Side-chain swaps in a nanobody against a TipAS domain

The target was a TipAS antibiotic-recognition domain-containing protein from Actinomycetes, possibly a single domain of it. The binding site was largely helical and rich in aromatic and aliphatic side chains.

Target sequence: MTDARAGVRPGSAAANELAERHRASVGAYFDCAHSMQVCLGRPFVTDPGYRAFYDGVAPGLAVWLRDVVDANARAHGVDPEAAVWE

Starting nanobody: QVQLVESGGGPVEAGGSLRLSCAASGRIFSGQHLAWFRQAPGKEREFLSVLLWILGKTSIADSVKGRFTMSRDPAKITVYLQMNGLKPEDTAVYYCAAIILFFFSESVFSFPYSDWGQGTQVTVSS

A model of the two together, with the target as the first chain:
């Protein structure tokens, strides 16, 4: 069911918790700062392949994932427009 | 499915260098990233580096930072692991993997998914 997003808006406490769980899971590979997570989210809107893959799972998922990541970064003092890989 | 073939392993003396290659065949979808891991006898598989394909950025594990670097061939889906200053503790089977850092499931986010190559043996003698 794609409705795990139902009622979970970008910037909500629930969405921020999901973004933090994602950062923790990436931590199996490297320490994923909020600015780095923002960089990971950019291809969801800039790369047709990312968009096609995630929207194939559920309509609008790609943009929602980017929005969740960016909003969580704002909540932790990171400007998504200025985020860099580090 | 993507198929990954590692090469460039072999015996090398301590202090020496090797360059491993990983050639991808089949179609890598754009949500996958190429990474290097190794597994020494009796140890768990250890992450070494990842190249974020679309971003062109790399991350290197602290244990090998300064000695190992990851790069790609800009013309094809091939990545390299340059290993310098090799030590006997670097002896391991080295694996290339295609990993997904955002894997969606019933829980929205889940553990990364990976496809693995067969590995290439690196043996560092003292």
């Amino acid at each position: 069911m794609t409705d795990a997003r139902a009622g979970v808006r970008p910037g909500s406490a629930a969405a921020n918790e999901l973004a933090e769980r994602h950062r923790a899971s990436v931590g199996a590979y490297f320490d994923c700062a909020h600015s780095m997570q923002v960089c990971l989210g950019r291809p969801f809107v800039t790369d047709p392949g990312y968009r096609a893959f995630y929207d194939g799972v559920a309509p609008g998922l790609a943009v929602w994932l980017r929005d969740v990541v960016d909003a969580n970064a704002r909540a932790h003092g990171v400007d998504p427009e200025a985020a860099v890989w580090e | 499915q993507v198929q990954l073939v590692e090469s460039g392993g072999g015996p090398v003396e301590a202090g020496g260098s090797l360059r491993l290659s990983c050639a991808a065949s089949g179609r890598i979808f754009s949500g996958q990233h190429l990474a290097w891991f190794r597994q020494a006898p009796g140890k768990e598989r250890e992450f070494l580096s990842v190249l974020l394909w679309i971003l062109g950025k790399t991350s290197i594990a602290d244990s090998v930072k300064g000695r190992f670097t990851m790069s790609r061939d800009p013309a094809k889906i091939t990545v390299y692991l340059q290993m310098n200053g090799l030590k006997p503790e670097d002896t391991a089977v080295y694996y290339c993997a295609a990993i997904i850092l955002f894997f969606f499931s019933e829980s929205v986010f889940s553990f990364p998914y990976s496809d693995w190559g067969q590995g290439t043996q690196v043996t560092v003698s003292s």

Residues were numbered sequentially along each chain, not by an antibody scheme. Every structure, gain, loss and tie described here was computed rather than measured.

At the start, the binder's CDR1 lay against target Tyr50 and Phe53, and its CDR2 against target Phe30, Leu40 and Trp85. In CDR3, binder Phe102 reached in among target His22, Leu40, Phe44, Tyr54 and Val69. Each trial made two swaps in the working design, meaning the best binder so far, so neither swap was tested alone. Residues below belong to the binder unless marked as the target's.

Trial 1 swapped Ser59 to Ala in CDR2 and Phe104 to Tyr in CDR3. The old residues rested on target Phe30 and Leu61, respectively. What the pair produced was tighter predicted binding, and it became the working design. Both contacts survived, Tyr104 added a hydrogen bond to the backbone of target Ala4, and the Thr58 backbone bonded to target Trp85. The new hydroxyl may have supplied an anchor without sacrificing the ring's packing.

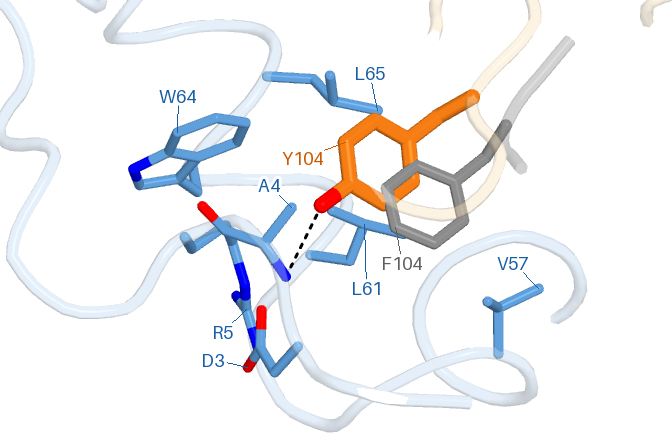
Phe104 to Tyr near target Ala4, Leu61 and Trp64, with the old side chain gray, the new one orange and target residues blue. These views use one predicted model apiece and draw its polar contacts as dashes; only those that persist from model to model count as bonds in the text.

Trial 2 swapped Leu101 to Ser and Phe102 to Tyr in CDR3. Leu101 had touched target Phe30 and bonded through its backbone to target His22, while Phe102 met target His22, Phe44 and Val69. This yielded a binder predicted to grip far less firmly, and it was dropped. No reliable pose emerged, but hydroxyls were plausibly a poor match for such greasy surroundings.

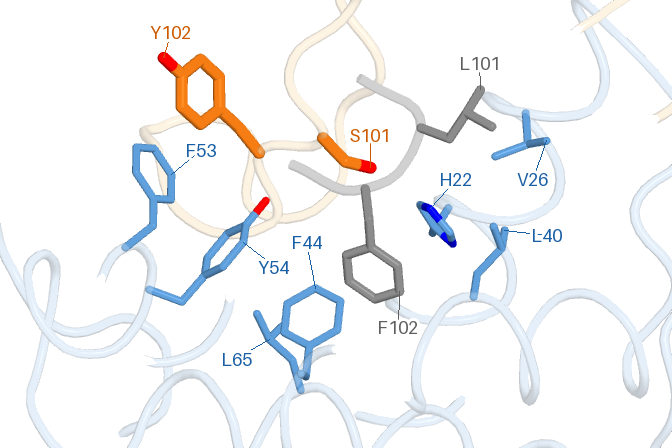
Leu101 to Ser and Phe102 to Tyr, laid onto the earlier pose, with target His22, Leu40 and Phe44.

Trial 3 swapped Ser30 to Gly in CDR1 and Leu52 to Ser in CDR2. Ser30 had hydrogen-bonded to target Asp47 and touched target Tyr50, and Leu52 lay against target Leu40 and Trp85. Modelled engagement waned, and neither swap was kept. The binder shifted, with Gly30 only grazing its partners and Ser52 making no lasting contact. Shortening both side chains probably gave up useful bonding and packing.

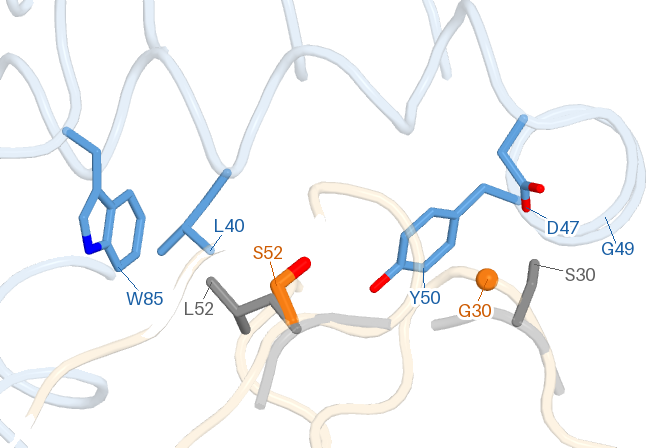
Ser30 to Gly and Leu52 to Ser, with target Leu40, Asp47, Tyr50 and Trp85.

Trial 4 swapped Ser30 to Tyr and Leu52 to Phe, starting from those same contacts. The result was essentially unaltered predicted binding, so the working design stood. Tyr30 traded the hydrogen bond for packing on target Gly49, Tyr50 and Phe53, and Phe52 added target Phe30. Losses elsewhere, including Phe29 leaving target Phe53, may have cancelled these gains.

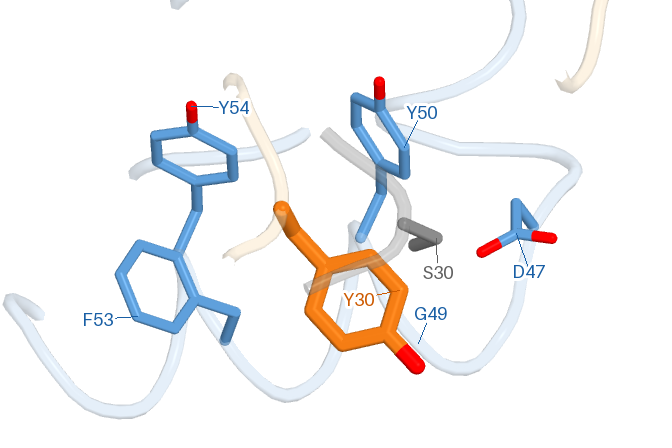
Ser30 to Tyr, with the old binder laid onto the new pose, near target Asp47, Tyr50 and Phe53.

Trial 5 swapped Ile54 to Asn in CDR2 and Ser107 to Asp in CDR3. Ile54 had leaned on target Pro43 and Asp47, while Ser107 skimmed target Ala4, Leu18 and Arg21. The resulting binder was predicted to grip more firmly, and both swaps were carried forward. In a shifted pose, Asn54 had no stable partner, Asp107 met target Thr2, and Leu101 and Phe102 gained target Leu40 and Gly41, respectively. The benefit may have come from reseating CDR3.

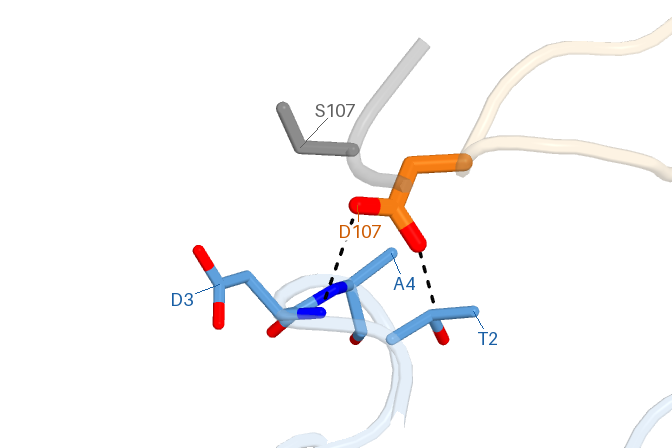
Ser107 to Asp beside target Thr2, Asp3 and Ala4.

Trial 6 swapped Ser30 to His and Asp107 to Lys. Ser30 had bonded to target Asp47 through both side chain and backbone, and Asp107 touched target Thr2. Computed engagement weakened, and the variant was set aside. His30 rested on target Gly49 without those bonds, Lys107 found no regular partner, and Leu101 and Phe102 slipped off target Leu40. Either the lost bonds or the charge reversal could have unsettled the pose.

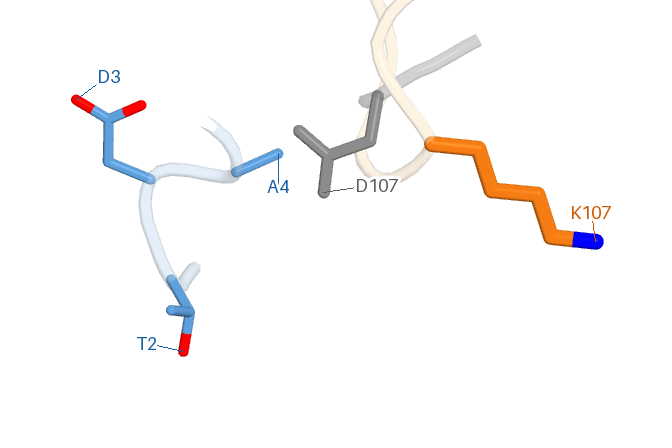
Asp107 to Lys beside target Thr2, Asp3 and Ala4.

Trial 7 swapped Val50 to Glu and Lys57 to Tyr in CDR2, where the old residues touched target Phe30 and Trp85, respectively. What this produced was far weaker predicted binding, and it was discarded. The variant could not be placed with confidence. A carboxylate forced against a nonpolar ring was one possible cause.

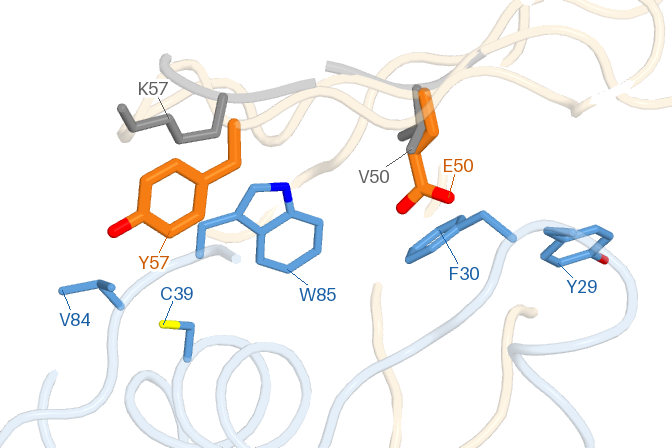
Val50 to Glu and Lys57 to Tyr, laid onto the earlier pose, with target Tyr29, Phe30 and Trp85.

Trial 8 swapped Ala59 to Val and Leu101 to Asp. Both had contacted target Phe30, and Leu101 also touched target Leu40. The swaps gave a binder expected to hold less firmly, and were not kept. Val59 stayed on target Phe30. Asp101 retained the backbone bond to target His22 and added a hydrogen bond to target Tyr50, but lost the leucine's packing. The new bond probably could not repay the cost of putting a charge on a hydrophobic patch.

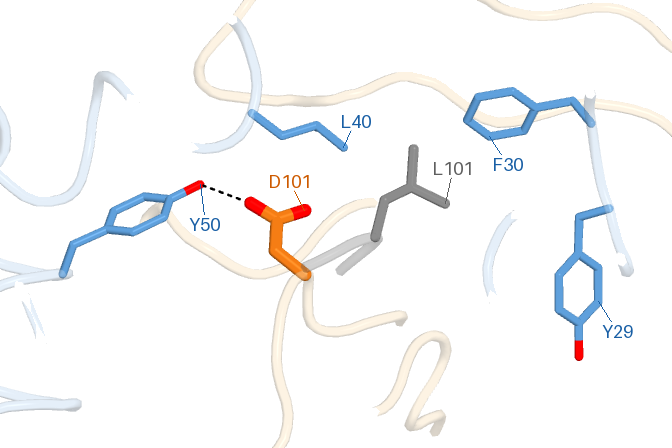
Leu101 to Asp among target Tyr29, Phe30, Leu40 and Tyr50.

Trial 9 swapped Leu52 to Phe and, in CDR3, Phe111 to Arg. Leu52 had touched target Trp85, and Phe111 covered target Ser25, Val26 and Tyr29. Predicted engagement declined, leaving the working design unchanged. Phe52 added target Phe30 and Leu40, but Arg111 held nothing consistently and the pose moved. Since Phe52 had appeared in a neutral pair, arginine beside a largely nonpolar helix face seemed the likelier liability.

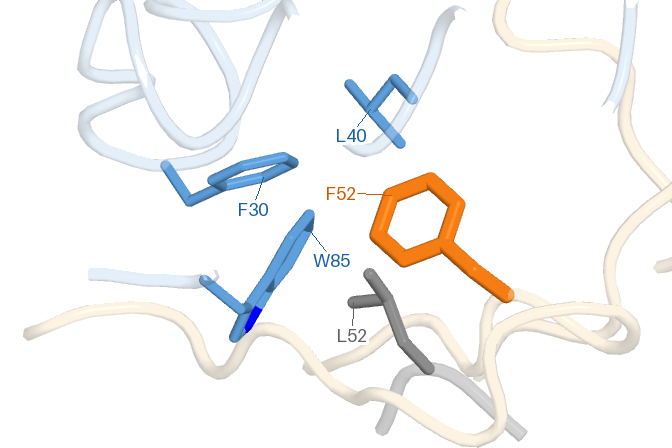
Leu52 to Phe with target Phe30, Leu40 and Trp85.

Trial 10 swapped Leu55 to Trp in CDR2 and Asp107 to Met. Leu55 had brushed target Cys39 and Trp85, and Asp107 met target Thr2. The pair produced much weaker computed binding and was rejected. Trp55 settled on target Cys39 and Arg42, Met107 hardly reached target Leu18, and Ser30 and Tyr104 lost backbone bonds to the target. The bulky indole may have levered the binder out of position.

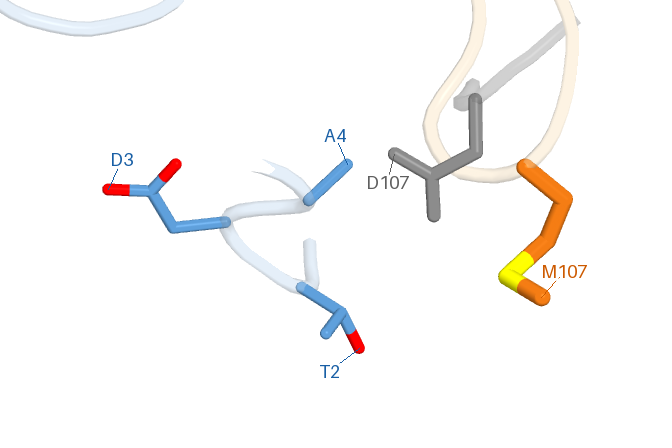
Asp107 to Met with target Thr2, Asp3 and Ala4.

Trial 11 swapped Thr58 to Val in CDR2 and Phe102 to His. The Thr58 backbone had bonded to target Trp85, and Phe102 sat among target His22, Leu40, Gly41, Phe44 and Val69. This yielded a far looser modelled grip, and neither swap survived. Val58 kept the backbone bond, whereas His102 left the pocket to touch target Phe53 and hydrogen-bond to target Tyr54. That suggested a pocket unsuited to polar rings, consistent with trial 2.

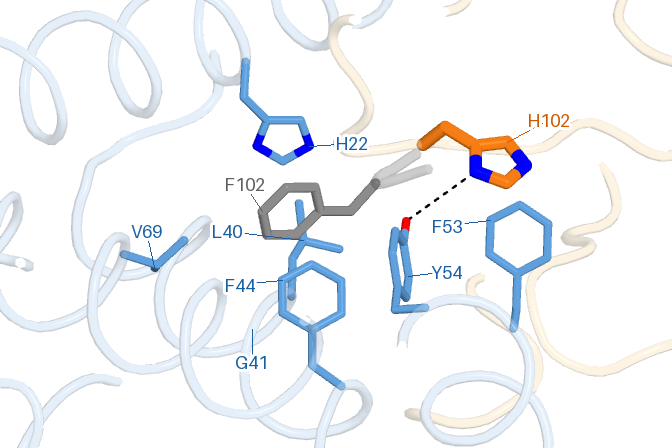
Phe102 to His with target His22, Phe44, Phe53, Tyr54 and Val69.

Trial 12 swapped Phe111 to Leu and Tyr113 to Trp in CDR3. Phe111 had covered target Ser25, Val26 and Tyr29, and Tyr113 hydrogen-bonded to that same tyrosine. Engagement was predicted to wane, and the pair was dropped. Leu111 kept only target Tyr29, while Trp113 made no persistent contact. Losing the hydroxyl's bond along with some packing may have loosened this edge.

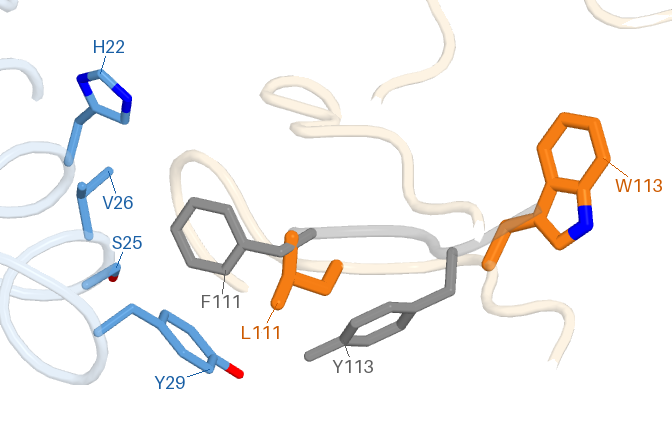
Phe111 to Leu and Tyr113 to Trp near target Ser25, Val26 and Tyr29.

Trial 13 swapped His33 to Tyr in CDR1 and Val50 to Thr. His33 had lightly touched target Leu40, and Val50 rested on target Phe30. What followed was far weaker predicted binding, so the working design stayed. There was no trustworthy pose to explain it. As in trial 7, position 50 had become more polar, though crowding by Tyr33 was also possible.

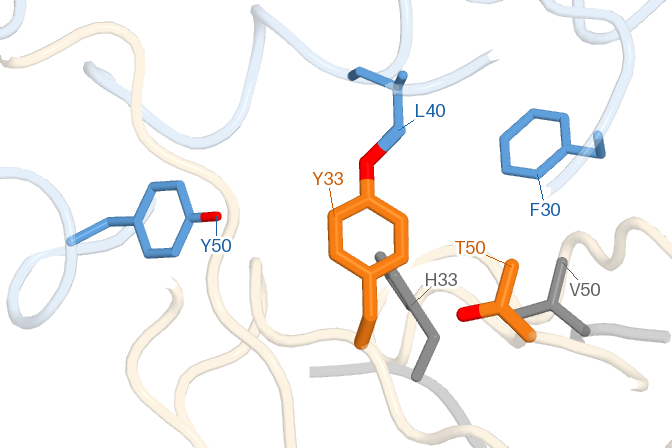
His33 to Tyr and Val50 to Thr with target Phe30, Leu40 and Tyr50.

Trial 14 swapped Phe109 to Leu and Phe111 to Leu in CDR3. The first ring had lain on target Leu18 and His22, the second on target Ser25, Val26 and Tyr29. The binder was computed to grip less firmly and was not retained. Leu109 kept only target His22, and Leu111 only target Ser25. Shrinking both side chains probably left too little cover on this helix.

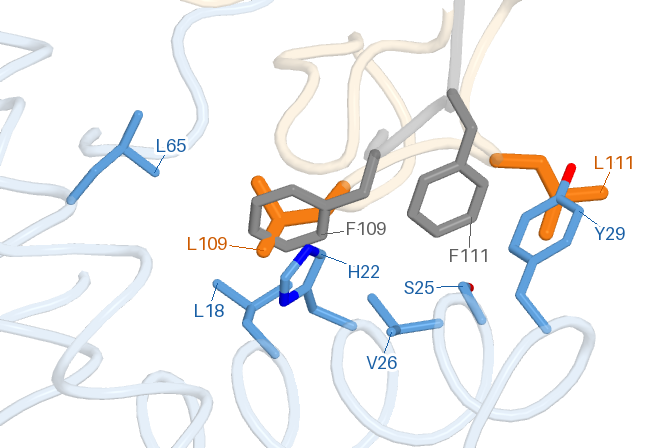
Phe109 to Leu and Phe111 to Leu with target Leu18, His22, Ser25 and Tyr29.

Trial 15 swapped Lys57 to Trp and Phe111 to Leu. Lys57 had touched only target Trp85, while Phe111 still covered target Ser25, Val26 and Tyr29. Predicted engagement intensified, and this became the working design. Trp57 spanned target Phe30, Met36 and Trp85, and a shift brought Phe29 onto target Gly49, Phe53 and Tyr54. Leu111 merely grazed target Ser25. The broad indole plausibly suited the hydrophobic patch, although its effect was not isolated.

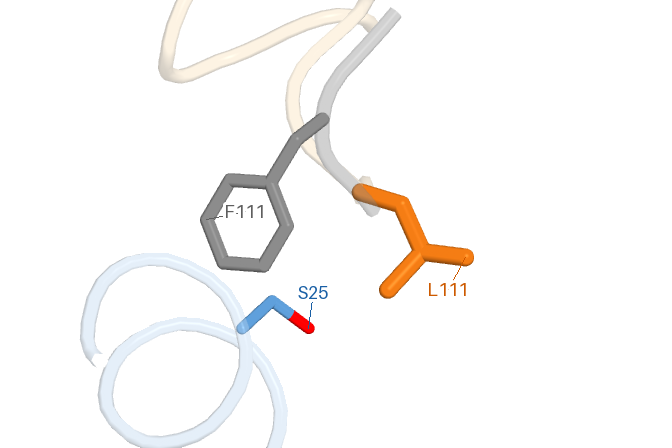
Phe111 to Leu near target Ser25, with the old binder laid onto the new pose.

Trial 16 swapped Ser30 to Ala and Trp57 to Tyr. Ser30 had bonded to target Asp47, and Trp57 bridged target Phe30, Met36 and Trp85. The swaps produced far weaker modelled binding and were discarded. Ala30 lay on target Gly49 and Tyr50 without the bond, Tyr57 touched target Cys39 and Trp85, and Phe29 lost much of its packing. The smaller ring apparently could not bridge the same patch, and the missing serine hydroxyl may have added to the cost.

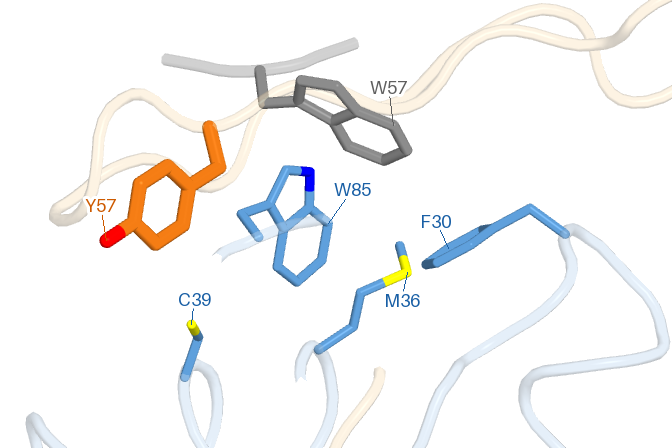
Trp57 to Tyr with target Phe30, Met36, Cys39 and Trp85.

Trial 17 swapped Leu55 to Phe and Trp57 to Lys. Both had touched target Trp85, with Trp57 also on target Phe30 and Met36. This gave a binder predicted to hold far less firmly, and it was set aside. Phe55 turned to target Cys39 and Pro43, and Lys57 kept only target Trp85. A slender lysine probably could not replace the indole's surface, though extra bulk at position 55 had also accompanied the loss in trial 10.

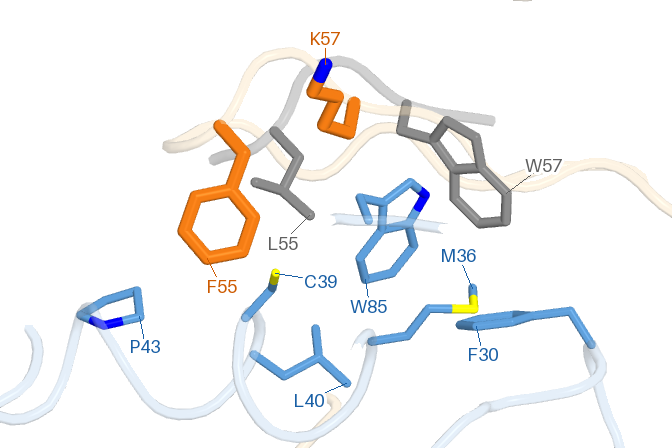
Leu55 to Phe and Trp57 to Lys with target Phe30, Met36, Cys39, Pro43 and Trp85.

Trial 18 swapped Trp57 to Gln and Asp107 to Phe. Trp57 had spanned the same patch, while Asp107 by then had no consistent partner. Computed engagement fell sharply, and the working design stood. Gln57 retained only target Trp85, Phe107 just brushed target Ala4, and Phe29 again lost packing. Removing the indole was the likeliest cause.

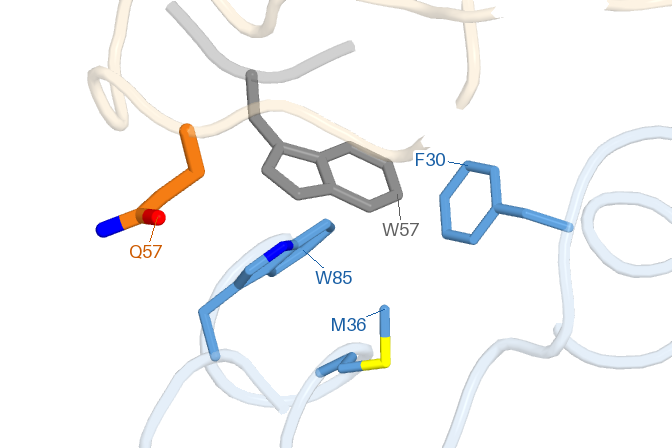
Trp57 to Gln with target Phe30, Met36 and Trp85.

Trial 19 swapped Gly56 to Asn in CDR2 and Val108 to Gly in CDR3, where neither old residue had a lasting target contact. What they produced was about the same predicted binding, and they were not adopted. Asn56 stayed free and Gly108 skimmed target Ala4, while Glu106 gained target Met1 and Trp57 lost target Met36. Both swapped positions seemed peripheral.

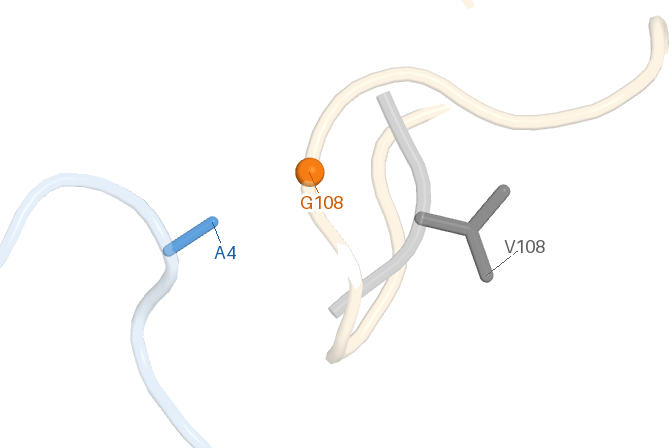
Val108 to Gly near target Ala4.

The best design overall came from trial 15 and carried Ile54 to Asn, Lys57 to Trp, Ser59 to Ala, Phe104 to Tyr, Ser107 to Asp and Phe111 to Leu. It was predicted to bind far better than the starting nanobody, with moderate confidence in its modelled interface.

Final nanobody: QVQLVESGGGPVEAGGSLRLSCAASGRIFSGQHLAWFRQAPGKEREFLSVLLWNLGWTAIADSVKGRFTMSRDPAKITVYLQMNGLKPEDTAVYYCAAIILFFYSEDVFSLPYSDWGQGTQVTVSS

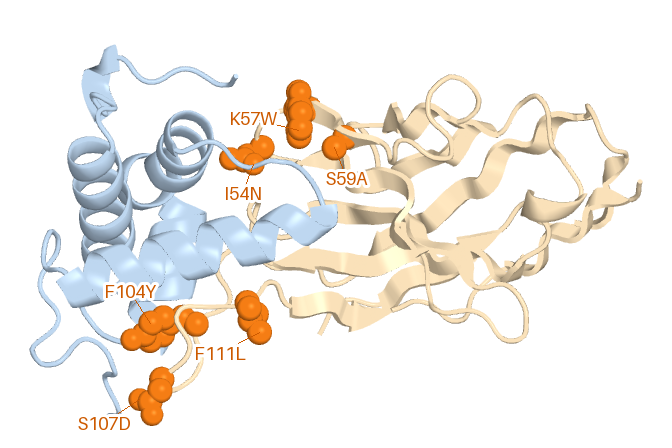
The whole final complex, with the target pale blue, the binder pale orange and side chains that differ from the start as orange spheres.

The predictions favored a mostly hydrophobic binding face with a few polar anchors, though paired swaps left each position's share uncertain. In CDR3, they favored Phe102 in the pocket lined by target His22, Leu40, Phe44, Tyr54 and Val69, with nonpolar Leu101 beside it, Tyr104 on target Leu61 and Phe109 on target Leu18, His22 and Leu65. In CDR2, they favored Trp57 across target Phe30, Met36 and Trp85, supported by Leu52, Leu55 and a small Ala59, with Asn54 hydrogen-bonded to target Tyr50. In CDR1, Phe29 covered target Tyr50, Phe53 and Tyr54, and Ser30 bonded to target Asp47, although tyrosine there was tolerated in one pair. Aspartate was the preferred residue at 107, for reasons the final contacts did not explain.

The predictions argued against polar or charged replacements at binder positions 50, 101 and 102, aromatic bulk at 55, smaller substitutes for Trp57, and trimming the rings at 109 and 111 together. A new hydrogen bond at 101 or 102 did not make up for lost hydrophobic packing in these models.